A methionine on one of the target's helices lies at the center of this site, with helical surface around it and a short C-terminal strand to one side. The target is a HEPN domain-containing protein from Erysipelotrichales, possibly a single domain of it, and the binder is an 84-residue minibinder with one strand and three helices. All structures and changes in binding described here are computed, not measured.

Target sequence: MNNETLFDKAKQNLKVAESIYSTIAINDEAYLNYVGYHIQQALELSIKYMLEMNGVNYPKTHDIDQLIRLANINNVELYLNEYIDDHSEMFSLWEARTRYILNYRLEKRKIERSLTETKSYLDVIEKMISHHLDNDEGLEI

Starting binder: SVRITNAELKEIIRQQHAELGLSDEVLAYALKSFPFHLVALKDYFRRASAARRRRGRSYTPAEALAALAERIDKYLQAVNNHLQ

Structure prediction before any mutation:
């Protein structure tokens, strides 16, 4: 299993978030925090992978805002949807708050929206890759 | 315009990997990630070509290949930095 990419890890985190949301979190709202944590990880890893694919070294950080700014400075298209772009600070905060702040609770509606938008984002990335592989034409400069 | 096939792109990745002296793990990761890298290359050169055309210039074949090798070097180094 040494052949995983950061995008593989991002997809794994989203699947875990979806699983917790649809099972354990139904009857225990404390588990919405874990859904939020894994959403943040899915987004962080996806963005880091896009930076990597564009030859951009990124710092060790969980701050999605910082990663987005780095992409913009380097003219890297991340393909972020409006919700993720508008709420990047919120997602950045989830990494620490869901782990360390006692009695912190995320609202179900916010988690539902975030799951939907994160899944949409990863699907866009995966669709772009499938589209380009299907044409088999390579690169034109 | 200069057209480079997927097979040719993968060969350039192997050539630049050998020149940089990077590990086999870097090459394996880079080749597994090829579809994502191809999207990144297409986006980069779409913008770079448009910028040149705004100044009345186009890539010559030699310029295109040199720029491509440079982008692939940056890609391989980013993968290497991640895997360290």
């Amino acid at each position: 299993m040494n052949n995983e990419t950061l995008f593989d890890k991002a997809k794994q985190n989203l699947k875990v978030a979806e699983s917790i949301y649809s099972t354990i979190a139904i009857n225990d709202e404390a588990y919405l925090n874990y859904v939020g944590y894994h959403i943040q990880q899915a987004l962080e890893l996806s963005i880091k992978y896009m930076l990597e694919m564009n030859g951009v070294n990124y710092p060790k950080t969980h701050d999605i805002d910082q990663l987005i700014r780095l992409a913009n400075i380097n003219n890297v298209e991340l393909y972020l949807n409006e919700y993720i772009d508008d709420h990047s600070e919120m997602f950045s905060l989830w990494e620490a708050r869901t782990r360390y702040i006692l009695n912190y609770r995320l609202e179900k509606r916010k988690i539902e929206r975030s799951l939907t938008e994160t899944k949409s984002y990863l699907d866009v990335i995966e669709k772009m890759i499938s589209h380009h592989l299907d044409n088999d034409e390579g690169l034109e400069i | 315009s200069v057209r480079i096939t997927n097979a040719e792109l993968k060969e350039i990745i192997r050539q630049q990997h050998a020149e940089l002296g990077l590990s086999d793990e870097v090459l394996a990761y880079a080749l597994k990630s090829f579809p994502f890298h191809l999207v990144a290359l297409k986006d980069y050169f779409r913008r770079a070509s448009a910028a040149r055309r705004r100044r009345g210039r186009s890539y010559t074949p030699a310029e295109a290949l040199a720029a491509l090798a440079e982008r692939i070097d940056k890609y391989l180094q980013a993968v290497n930095n991640h895997l360290q």

Each variant makes one swap in the current lead, the best binder so far.

K42->Q, in the binder's second helix, is favored by the calculation. The lysine hydrogen-bonds to target H132 and rests against H132 and L139. Glutamine gives up the packing on H132, keeps the other contacts and adds a hydrogen bond to the backbone of target G138, which may help secure the target's tail. Nearby, binder H37 trades packing on target M53, the central methionine, for a bond to its backbone, and binder L38 reaches G138. This variant becomes the current lead.

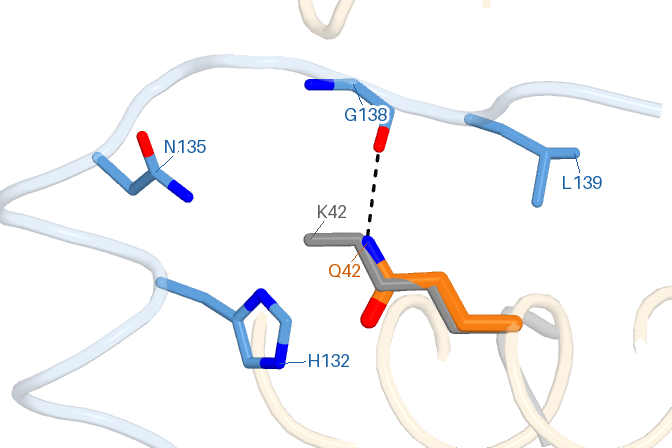
K42->Q, with the old side chain in gray, the new one in orange, and target H132, N135, G138 and L139 in blue. Here and below, any dashes link polar atoms that lie close in one sampled model; some don't hold up in repeat predictions, and the text doesn't count them.

L41->Y, one position away, brings a large predicted loss. The leucine lies against target L139, a match of two aliphatic side chains. The variant cannot be placed reliably on the target, so crowding by the larger ring is only a possible explanation.

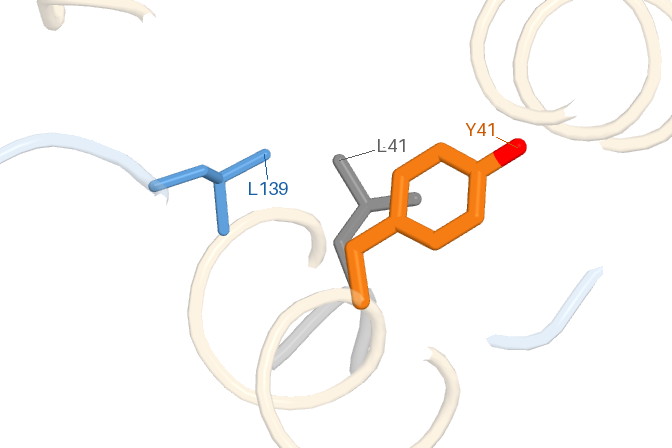
L41->Y beside target L139.

With Y75->Q, in the third helix, predicted binding is much weaker. The tyrosine covers target M53, whereas glutamine finds no lasting contact, and binder I4, N6 and Y29 also lose interactions. Aromatic rings pair well with methionine, and a flexible amide is probably a poor substitute.

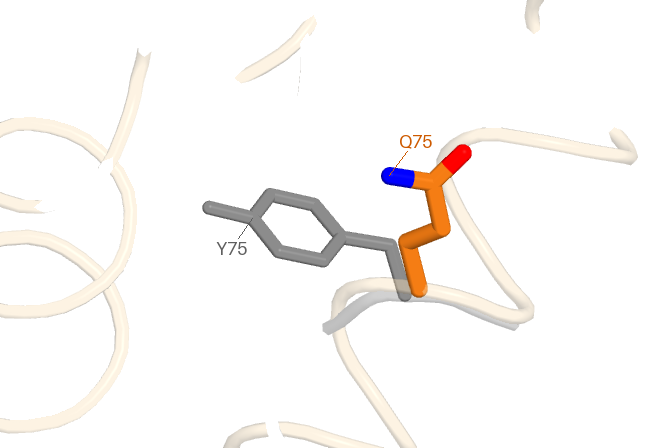
Y75->Q, with the earlier binder overlaid on the new pose and no target residue near enough to draw.

Q77->Y, in the same helix, leaves predicted binding about the same. Either side chain only grazes target N57, so the ring appears to have little to engage. The current lead keeps Q77.

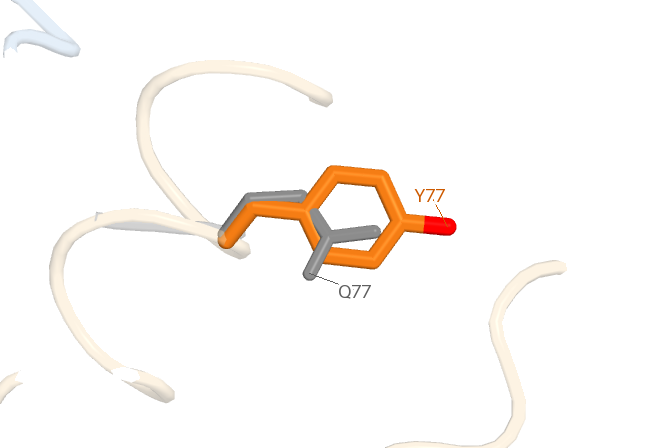
Q77->Y, with no target residue near enough to draw.

Y29->R, in the second helix, is strongly disfavored by the calculation. The tyrosine nestles against target T5, Y49 and E52 and hydrogen-bonds to E52 and the backbone of L6. Arginine could in principle pair with E52, but no dependable binding mode emerges, suggesting that charge cannot replace the ring and its hydroxyl.

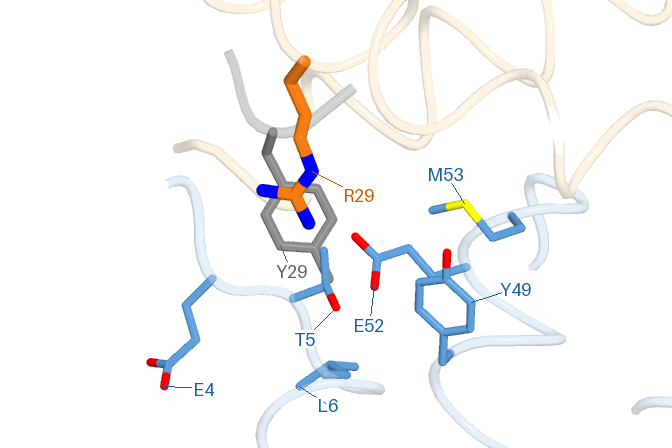
Y29->R among target T5, L6, Y49 and E52.

A40->L, also in the second helix, is predicted to destabilize the complex. Alanine fits against target M53 and N54, while leucine touches only M53. Binder N6 and Y29 lose hydrogen bonds to the target backbone, although binder L9 and F36 gain packing. The extra bulk may nudge the binder out of its preferred seat.

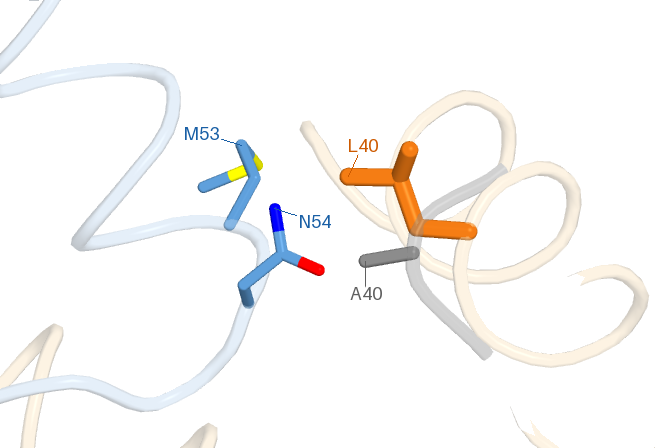
A40->L beside target M53 and N54.

Y29->S gives a large predicted loss. Serine merely brushes target N3, and the tyrosine's packing and hydrogen bonds are gone. Taken with the arginine variant, this suggests that polarity alone is not enough: the position seems to need a ring that both fills space and holds a hydroxyl at the right distance.

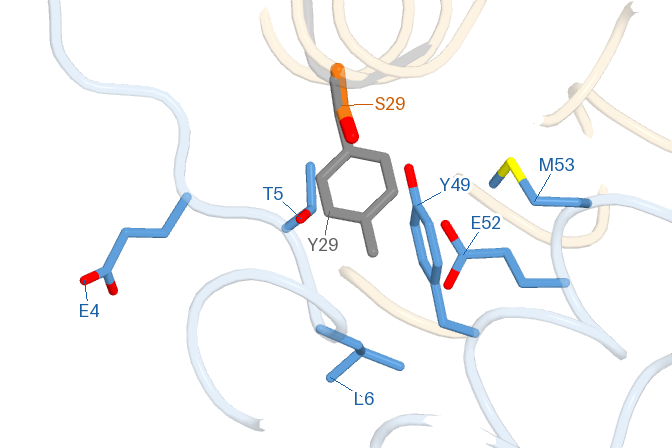
Y29->S with target T5, L6, Y49 and E52.

The calculation strongly disfavors R71->E, in the third helix. Arginine hydrogen-bonds to the backbone of target N54, and the glutamate variant has no trustworthy modelled placement. Glutamate cannot donate a bond to a backbone carbonyl, and its charge may also be unwelcome on this acidic target.

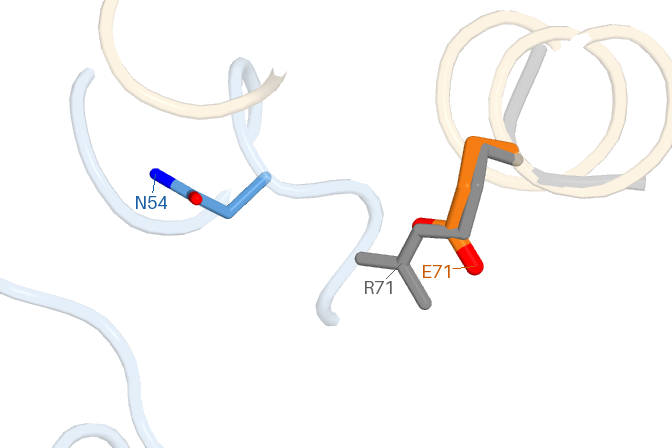
R71->E near target N54, with the variant overlaid on the earlier pose.

I4->Y, in the binder's strand, is predicted to stabilize the complex. Both residues pair backbone to backbone with target L139 and lean on I141, while binder L68 loses its contact with L139 after the swap. The broader ring may cover I141 better, though the contacts alone do not explain the gain. Y4 joins Q42 in the current lead.

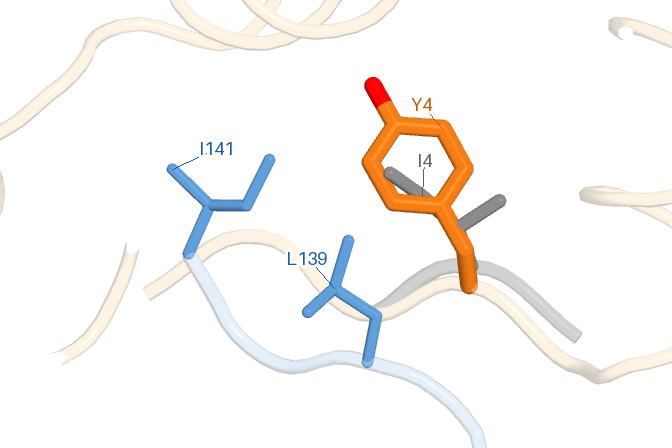
I4->Y alongside target L139 and I141.

S49->A, in the second helix, makes no appreciable difference to the prediction. Serine only skims target I141 and alanine has no persistent contact, so little seems to be at stake. S49 stays.

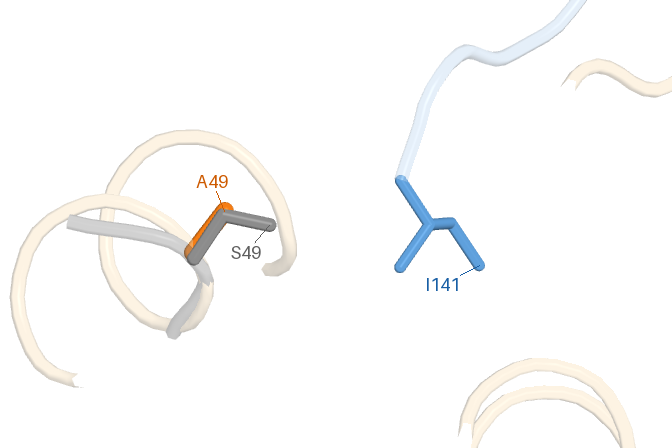
S49->A near target I141.

For Y59->V, in the loop before the third helix, predicted binding is far weaker. The tyrosine sits against I141, the target's last residue, and with valine the complex cannot be modelled with confidence. Valine is hydrophobic too, but is plausibly too short to reach I141 from the loop.

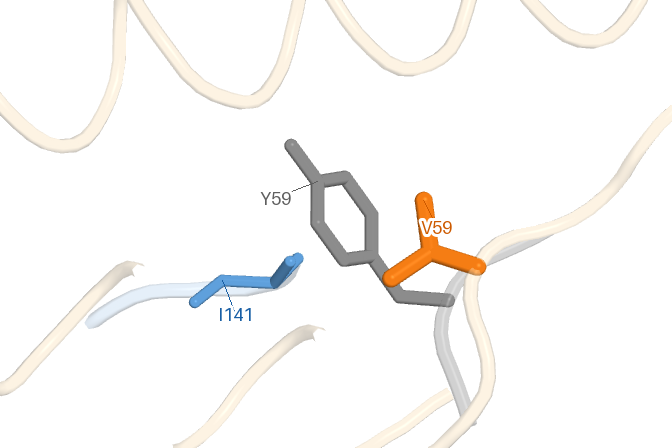
Y59->V near target I141, with the variant overlaid on the earlier pose.

N81->K, near the end of the third helix, is roughly neutral in the calculation. Lysine rests on target N57 as asparagine does, which suggests room for a longer polar side chain at this edge. The swap is not carried forward.

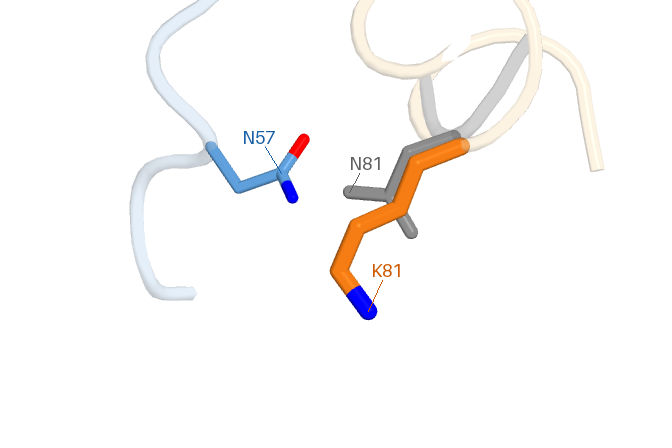
N81->K beside target N57.

N81->V is predicted to destabilize the complex severely. Where asparagine meets target N57, valine's contacts are unknown because the variant's placement is uncertain. Since lysine is tolerated, asparagine itself is not essential. Valine's lack of polarity, or a beta-branched shape that suits helices poorly, may be responsible.

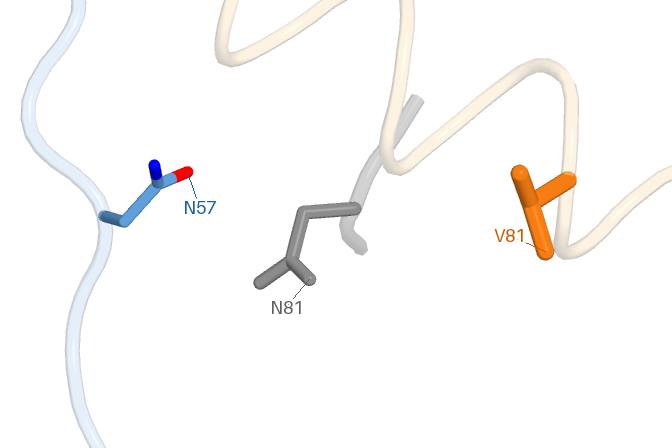
N81->V near target N57, with the variant overlaid on the earlier pose.

After N6->K, in the first helix, predicted binding is essentially unchanged. Asparagine hydrogen-bonds to target D136. Lysine instead bonds to the backbone of target H132 and N135 and lies along D136 and E137. The cost of ordering a long side chain may offset these new contacts, and the current lead retains N6.

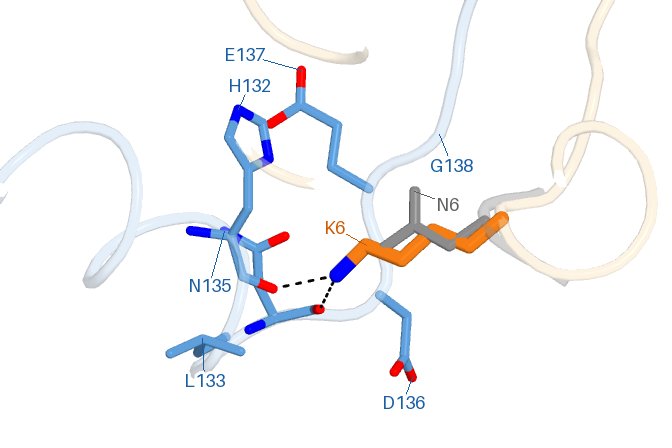
N6->K with target H132, N135, D136 and E137.

L38->T, in the second helix, yields a predicted loss. Both side chains touch target H132, and binder L68 and V79 even gain contacts with target L139 and E52, respectively. The contacts therefore leave the result unexplained, although threonine offers less nonpolar surface and forms helices less readily.

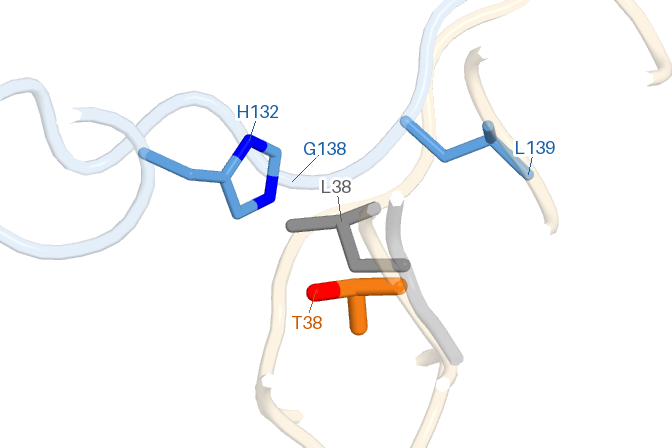
L38->T with target H132, G138 and L139.

F36->I, in the same helix, yields a predicted gain. Phenylalanine sits among target F7, Y49, M53, I125 and I129. Isoleucine lets go of F7, keeps the rest and adds M50 and M128, so its compact shape may fit this hydrophobic patch better. Elsewhere, binder N6 gains a bond to the backbone of target N135, while binder V39 and H82 lose packing on target H132 and E52, respectively. The swap is kept.

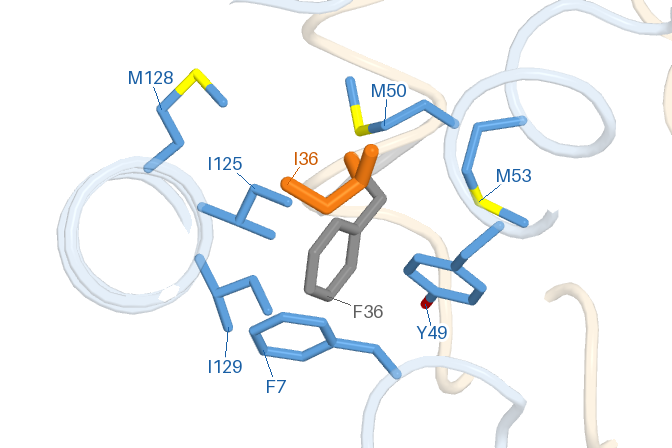
F36->I among target F7, Y49, M50, M53, I125, M128 and I129.

The best design overall combines I4->Y, F36->I and K42->Q. Its predicted binding is much stronger than that of the starting binder, and its interface is modelled with confidence.

Final binder: SVRYTNAELKEIIRQQHAELGLSDEVLAYALKSFPIHLVALQDYFRRASAARRRRGRSYTPAEALAALAERIDKYLQAVNNHLQ

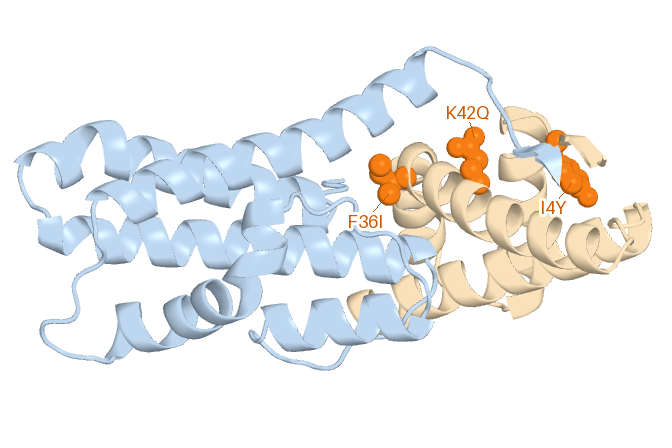
The whole final complex, with the target in pale blue, the binder in pale orange and the side chains that differ from the start as orange spheres.

The predictions favor a binder that holds both the target's helical face and its tail. On the helical face, they favor isoleucine over phenylalanine at binder position 36, an aromatic ring at 75 over target M53, and a small residue at 40 against target N54. Binder Y29 supplies packing and hydrogen bonds around target E52, and binder R71 donates a bond to the target backbone.

At the tail, the binder's strand pairs with the backbone of target L139 and I141. Their side chains are best covered, among the residues tried, by tyrosines at binder positions 4 and 59 and leucine at 41. Glutamine is preferred at 42, where in the final model it bonds to target E137 and the backbone of G138, and leucine is preferred at 38, next to target H132.

Binder positions 6, 49 and 77 tolerate the swaps tried without predicted benefit, as does 81 with lysine. The calculation disfavors replacing the rings at 29, 59 and 75, adding bulk at 40 or 41, reversing the charge at 71, and placing threonine at 38 or valine at 81.